Researcher: The target is a RelE/ParE family toxin from a type II toxin-antitoxin system of Lactobacillaceae, possibly just one domain. Its site spans helices, strands and loops, and the binder is a 90-residue miniprotein.

Target sequence: MVYEVVPSNQVRRYLKKLKERPLKQTFVTIIYDLIANTPTAGNQKKGDLAGIYVRSFKYKGTQYRIAYTITTQRLVLLLIAGTHENFYQQLRSYLSENHTLSN

Starting binder: QNEEEEDEEFVNLFIKRARRYIERNGIEEAAKSLRRLLFFMITIFDGDRKEFRKLVKKLKKRFRKEFGDLGSKFVKLIEEYLDEAVKEIQ

The two are predicted to dock like this:
């Protein structure tokens, strides 16, 4: 049960700007090994973020997070990635700009 | 030497993903899925084509070793998709 993954432009730009190759590699492993194989094992959000999953990991003492949704076509859509700092504020801003949150 | 270990981890990721896709969807779909992963990686590792070529060389060797004749077909499909992806980002 392997899901296809479509990263948003935010995720692509965020990962491109990272300076450390091992951190980029860790993100790719989390996305294409863990999220793509077991997307429902992520932390399912509630309330105004219902339907969104978040997967977290630590690298050199910093906590990183990836927000994503699962579509009906066995597709994972990656919404944002970043550090834990202001992550949910950034997620809500992203969703508002892309009209993913309801009215 | 640390770079060699990191490259091997990437190669193992590609092999693991390819094996799962071949088991579930067949080699054509596995090649397409890995093409998308390779294109994504070229994008985020921008500007280091020498290192990426080294990675791809290791990947081809592993596919041929671990999948036999099927691996050779898989490598040919990946090479076609990889050439397309490199042209698109230039």
């Amino acid at each position: 049960m392997v899901y296809e993954v479509v990263p948003s432009n935010q995720v692509r730009r965020y990962l491109k700007k990272l300076k450390e190759r091992p951190l980029k590699q860790t993100f790719v492993t989390i996305i294409y090994d863990l999220i793509a194989n077991t997307p429902t094992a992520g932390n399912q959000k509630k309330g105004d973020l219902a339907g969104i999953y978040v997967r977290s990991f630590k690298y050199k003492g910093t906590q990183y997070r990836i927000a994503y949704t699962i579509t009906t076509q066995r597709l994972v859509l990656l919404l944002i990635a970043g550090t834990h700092e202001n992550f949910y504020q950034q997620l809500r801003s992203y969703l508002s700009e892309n009209h993913t949150l309801s009215n | 030497q640390n770079e060699e270990e990191e490259d091997e981890e990437f190669v193992n990721l590609f092999i693991k993903r390819a094996r799962r896709y071949i088991e579930r969807n067949g080699i054509e779909e596995a090649a397409k899925s890995l093409r998308r992963l390779l294109f994504f990686m070229i994008t985020i590792f921008d500007g280091d084509r020498k290192e990426f070529r080294k990675l791809v060389k290791k990947l081809k060797k592993r596919f041929r070793k671990e999948f036999g004749d099927l691996g050779s077909k898989f490598v040919k499909l990946i090479e076609e998709y990889l050439d397309e992806a490199v042209k698109e980002i230039q």

How do they meet?

Modeller: Mainly through the binder's first two helices and the following loop, which cover target L15, V28 and Y32 and pair with charged neighbours. All structures and binding changes here are computed, not measured. Each step is compared with the parent, the best design so far.

Researcher: What is the verdict on binder substitutions R to I at position 24, I to Y at 44 and D to E at 46 together?

Modeller: Unfavourable; predicted binding goes down. In the parent, binder R24 grazes target M1, I44 packs against target L15, and D46 forms a salt bridge with target K16. The variant has no reliable pose, and no one substitution can be blamed.

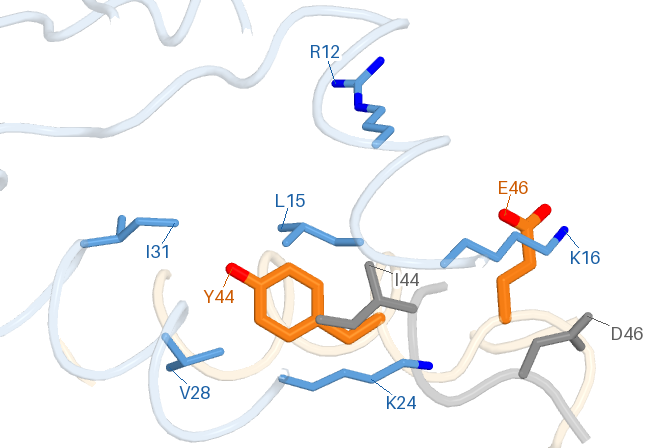
I to Y at 44 and D to E at 46 near target L15, K16 and K24, with old side chains gray, new ones orange and target residues blue. Each close-up shows one of several predicted models, with close polar atoms joined by dashes; the text counts only contacts that most of the models share.

Researcher: Is F to I at position 45 likely to harm binding?

Modeller: Yes, likely harmful. This loop phenylalanine rests against target R21 and K24. Isoleucine gives no dependable pose, perhaps because a flat ring suits those long side chains better.

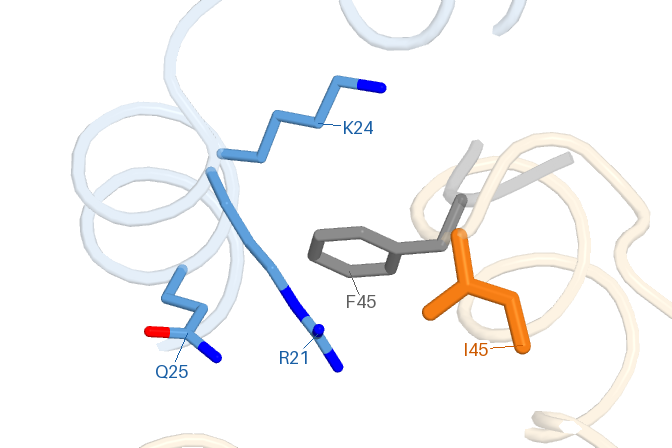
F to I at 45, with target R21, K24 and Q25.

Researcher: Is K to R at position 16 bad news?

Modeller: No, predicted binding improves, and it joins the parent. Both residues form a salt bridge from helix 1 to target D33, so contacts alone don't explain the gain. Arginine's forked tip may engage the carboxylate better.

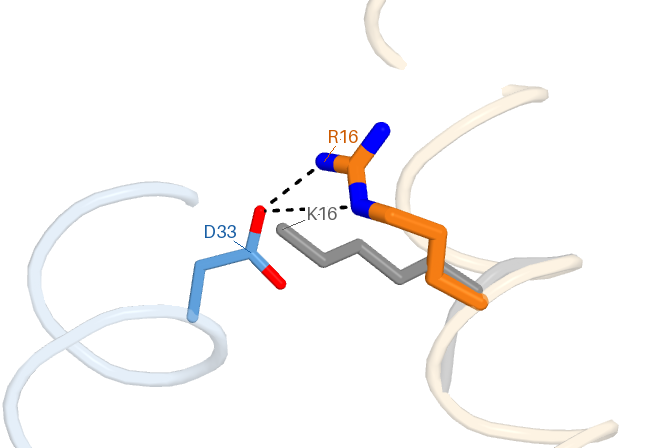
K to R at 16, with target D33.

Researcher: How would you judge F to Y at position 45?

Modeller: Unfavourable; computed binding drops. Tyrosine adds a hydroxyl but lies against target R21 and K24 just as phenylalanine does, leaving the loss unexplained.

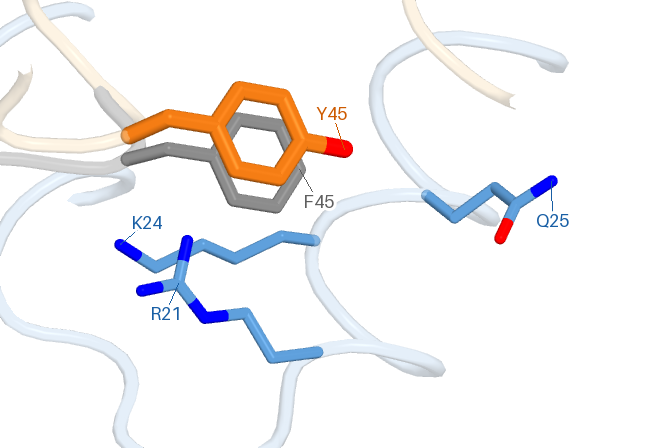
F to Y at 45, with target R21, K24 and Q25.

Researcher: Might T to I at position 43 hurt?

Modeller: Yes, it is expected to. This helix 2 threonine touches target R12. Isoleucine replaces its hydroxyl with hydrocarbon, and the complex cannot be placed with confidence.

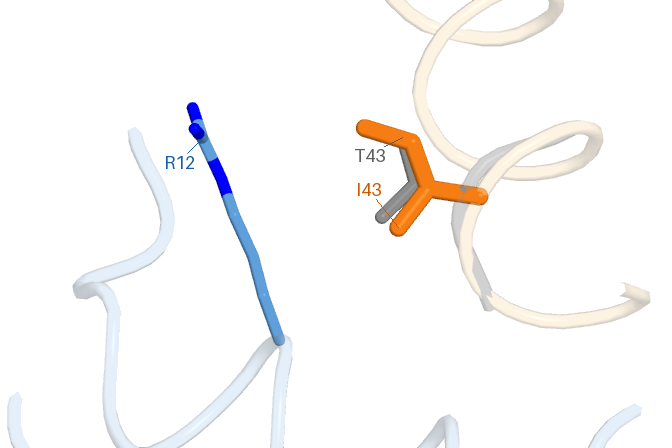
T to I at 43, with target R12.

Researcher: Is R to W at position 17 bad news?

Modeller: Yes, predicted binding weakens. From helix 1, arginine hydrogen-bonds to the target's Y3 backbone, pairs with its E4 and packs on its Y32. Tryptophan touches target V2 and Y32 but loses both polar links, which probably outweighs the added packing.

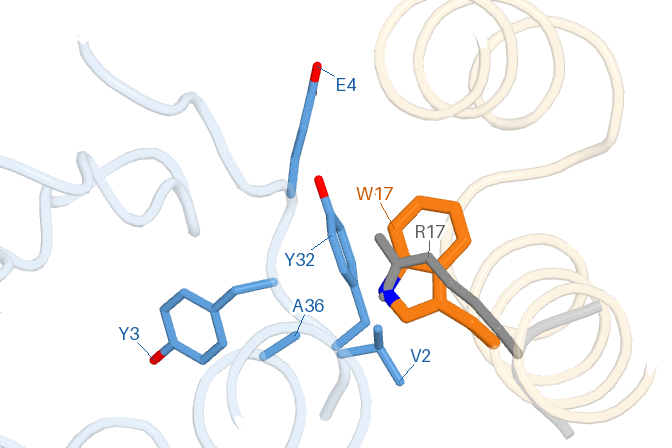
R to W at 17, with target V2, Y3, E4 and Y32.

Researcher: What about F to T at position 45?

Modeller: Very unfavourable; modelled binding falls sharply. No trustworthy pose emerges. Threonine is plausibly too small to replace the ring against target R21 and K24.

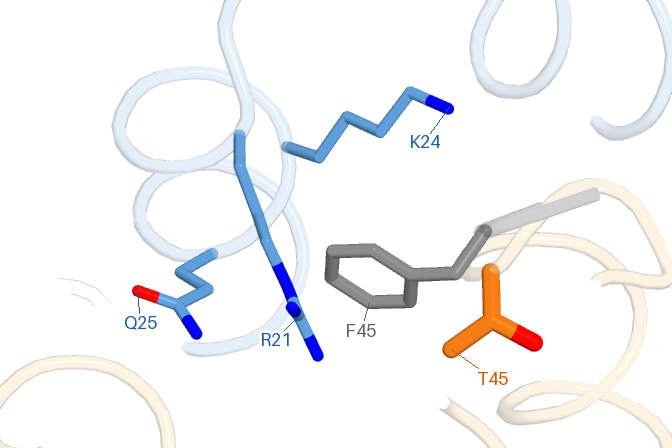
F to T at 45, with target R21, K24 and Q25.

Researcher: Are E to R at position 3, L to R at 37 and F to V at 40 likely to be harmful together?

Modeller: Yes, predicted binding falls steeply. Binder E3 only brushes target R21, but in helix 2, L37 packs on target Y32 and F40 on target P7, R12, L15 and Y32. The variant's pose is uncertain. Adding charge and removing bulk there may spoil a hydrophobic patch, though the effects aren't separated.

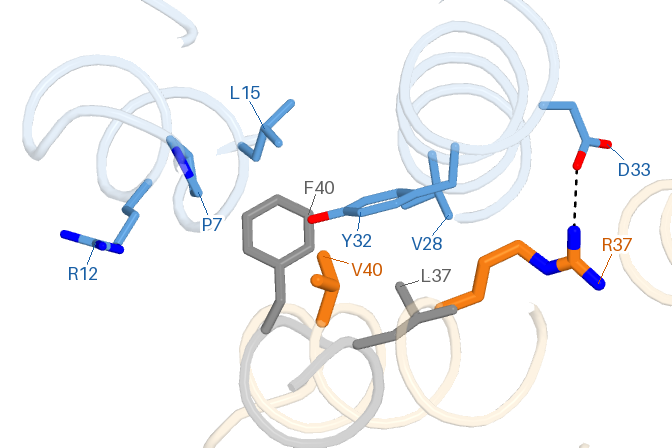
F to V at 40 and L to R at 37, with target P7, R12, L15 and Y32.

Researcher: Is E to R at position 3 bad news alone?

Modeller: Yes, computed binding declines, though less than with all three. There is no reliable pose. Reversing this helix 1 charge near target R21 may cause repulsion.

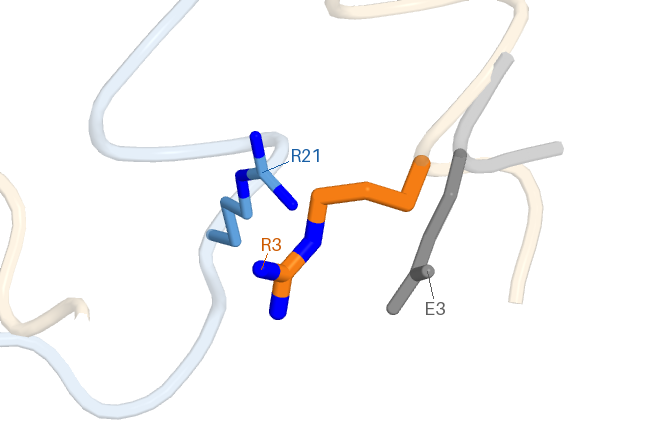
E to R at 3, laid onto the parent's pose, with target R21.

Researcher: Your verdict on R to H at position 17?

Modeller: Neutral; predicted binding is about flat, so arginine stays. Histidine loses the links to target Y3 and E4, but keeps touching target Y32 and hydrogen-bonds to target D33. That replacement bond, which tryptophan lacks, may compensate.

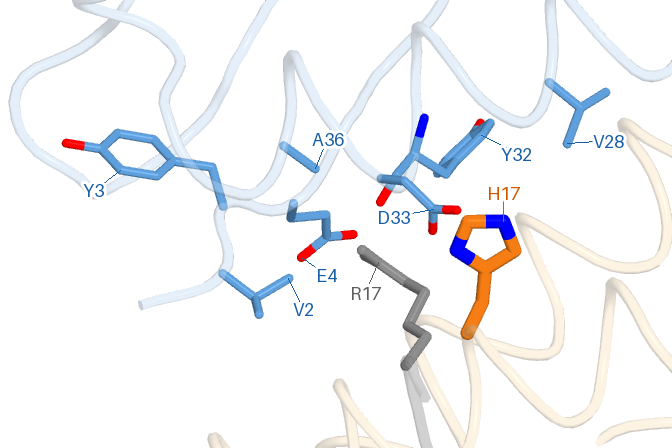
R to H at 17, with target Y3, E4, Y32 and D33.

Researcher: Would S to L at position 33 do harm?

Modeller: Yes, it is expected to. This helix 2 serine hydrogen-bonds to target E4. Leucine cannot, and its bulk may crowd the acid, though its placement is unresolved.

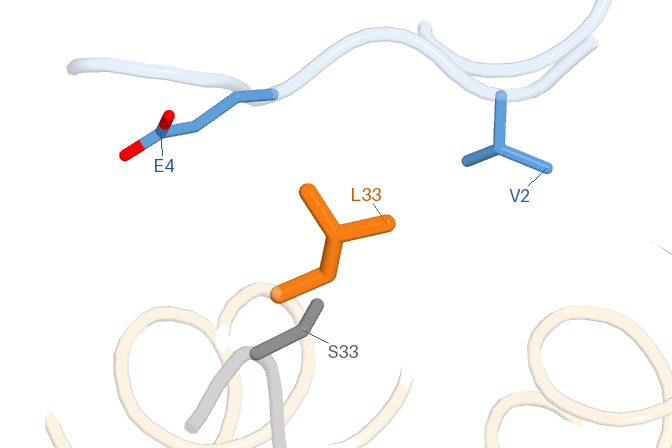
S to L at 33, with target V2 and E4.

Researcher: Is I to Y at position 44 bad news by itself?

Modeller: Yes, the predicted loss is large. At the end of helix 2, isoleucine packs on target L15 and makes a backbone hydrogen bond with target K24. Tyrosine yields no credible pose, possibly because its ring doesn't fit.

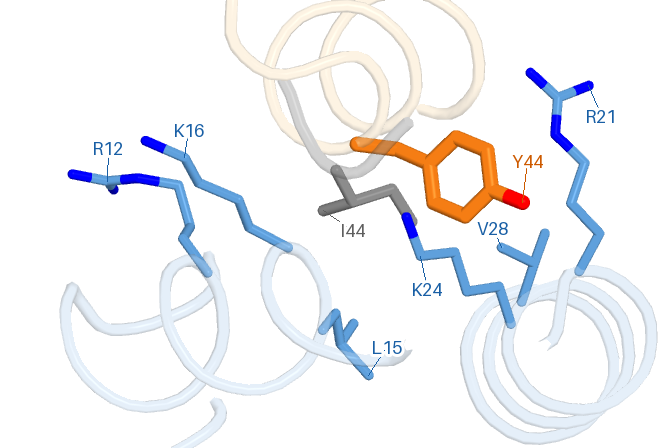
I to Y at 44, with target L15, K16 and K24.

Researcher: How do you rate E to Y at position 6, R to L at 20 and E to R at 29 together?

Modeller: Favourable; predicted binding rises, and all three enter the parent. In helix 1, Y6 keeps glutamate's contact with target P22 and adds target R21. Binder L20 retains target V2 but gives up target N37 and the salt bridge to target D33, while binder R17 gains a hydrogen bond to that N37. In helix 2, R29 just reaches target E4, where glutamate had no lasting contact. Extra packing and better charge matching may help, but credit belongs to the group.

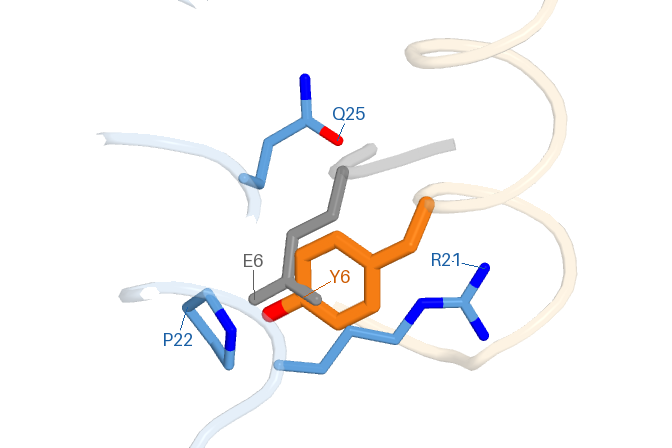
E to Y at 6, with target R21, P22 and Q25.

Researcher: Is I to D at position 44 likely to hurt?

Modeller: Yes, modelled binding drops greatly, with no dependable pose. Aspartate would put charge against target L15. Together with tyrosine's result, this suggests a need for a compact hydrophobic side chain.

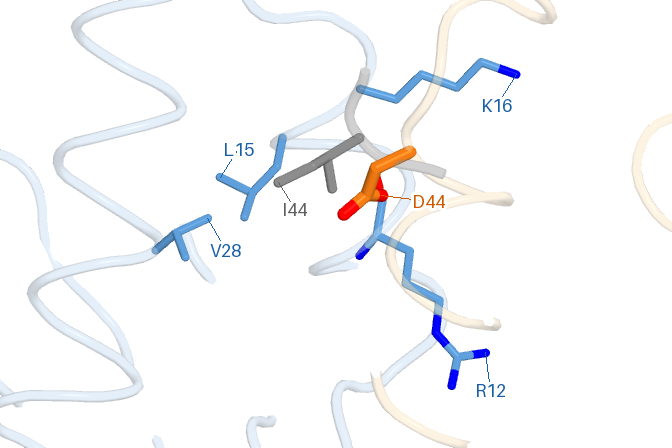
I to D at 44, laid onto the parent's pose, with target L15, K16 and V28.

Researcher: Is R to Q at position 36 bad news?

Modeller: Yes, computed binding weakens. This helix 2 arginine forms a salt bridge with target E4 and packs on target V6. Shorter, uncharged glutamine only skims target E4 and V5, so the lost charge and reach probably matter.

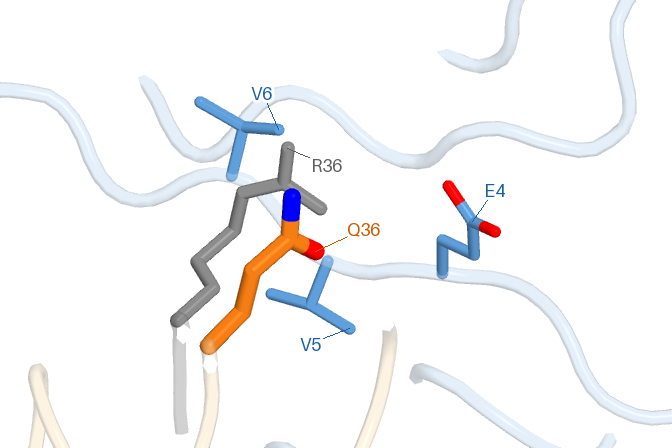
R to Q at 36, with target E4, V5 and V6.

Researcher: What is the verdict on F to Y at position 45 in the current parent?

Modeller: Very favourable; predicted binding rises greatly, and it is kept. Unlike phenylalanine, tyrosine now holds no lasting target contact. Instead, binder D46 gains salt bridges to target R21 and K24, and binder I44 reaches target K16, although binder D7 loses its bridge to R21. The loop may settle differently. Since this substitution loses in the earlier parent, its benefit apparently depends on the changes at 6, 20 and 29, or some of them.

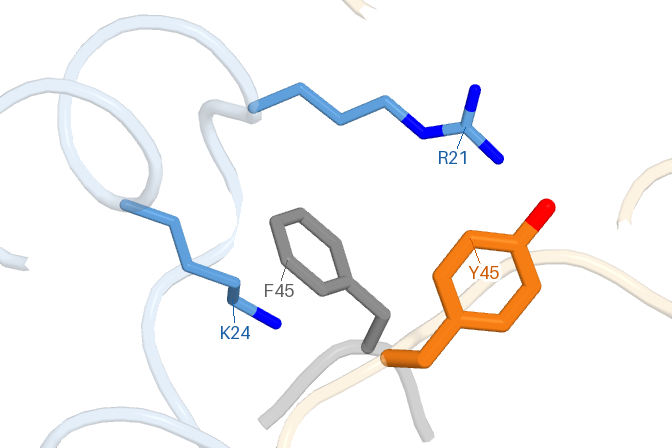
F to Y at 45, with target R21 and K24.

Researcher: Could R to K at position 29 be harmful?

Modeller: Yes, it is predicted to be. Lysine keeps the charge but loses arginine's faint touch on target E4. Binder Y21, S33 and R36 also lose contacts with target Y3, E4 and V6 respectively, so arginine may steady this region.

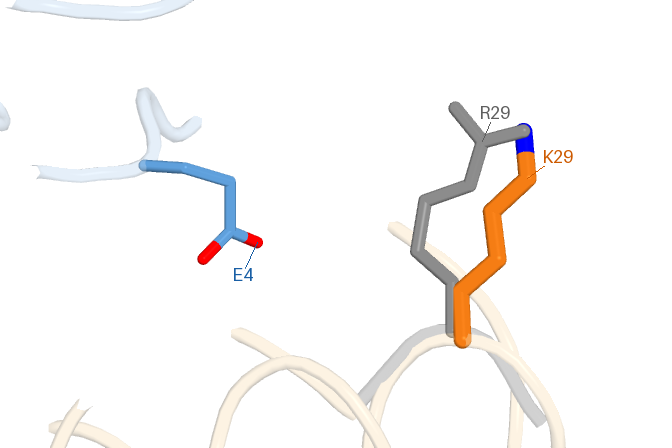
R to K at 29, with target E4.

Researcher: Is T to I at position 43 bad news in this parent?

Modeller: Yes, predicted binding falls again. Isoleucine keeps target R12 and adds target L15, K16 and a backbone hydrogen bond with target K24. Elsewhere contacts shift both ways, with binder L13 leaving target Y32. They don't clearly explain the loss, but more local contact need not mean a better design.

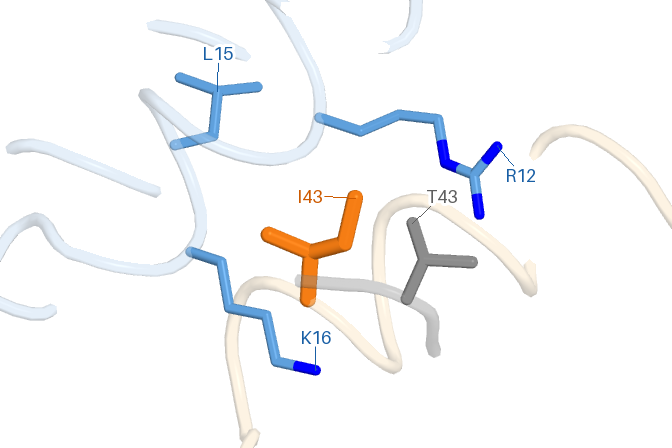
T to I at 43, with target R12, L15 and K16.

Researcher: Which design is best overall?

Modeller: The one carrying Y6, R16, L20, R29 and Y45. Its modelled interface is confident, and its predicted binding is far better than at the start.

Final binder: QNEEEYDEEFVNLFIRRARLYIERNGIERAAKSLRRLLFFMITIYDGDRKEFRKLVKKLKKRFRKEFGDLGSKFVKLIEEYLDEAVKEIQ

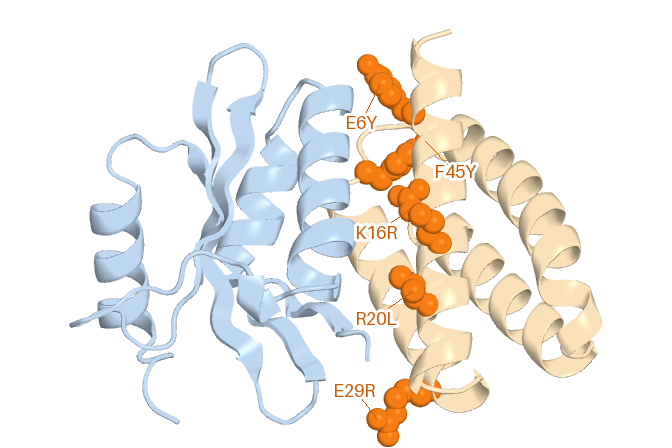
The final complex, with the target pale blue, the binder pale orange and side chains that differ from the start as orange spheres.

Researcher: What does this target want from a binder?

Modeller: The predictions favour a hydrophobic centre with matched charges around it. Binder L13, L37, F40, M41 and I44 cover target L15, V28 and Y32, with compact isoleucine preferred at 44. Binder Y6 packs on target R21 and P22, and binder L20 and Y21 on target V2.

Target E4 suits a small hydrogen-bonding residue at binder 33 and arginine at 29 and 36. Target D33 favours arginine at 16, and position 17 does best with arginine or histidine, making polar bonds beside target Y32. Target R21 and K24 suit acids, with binder D46 pairing with both and E51 with R21. Position 45 favours an aromatic ring, the choice depending on the rest of the binder.

The predictions argue against positive charge at 3, tryptophan at 17, leucine at 33, isoleucine at 43, a large ring or an acid at 44, and smaller branched residues at 45.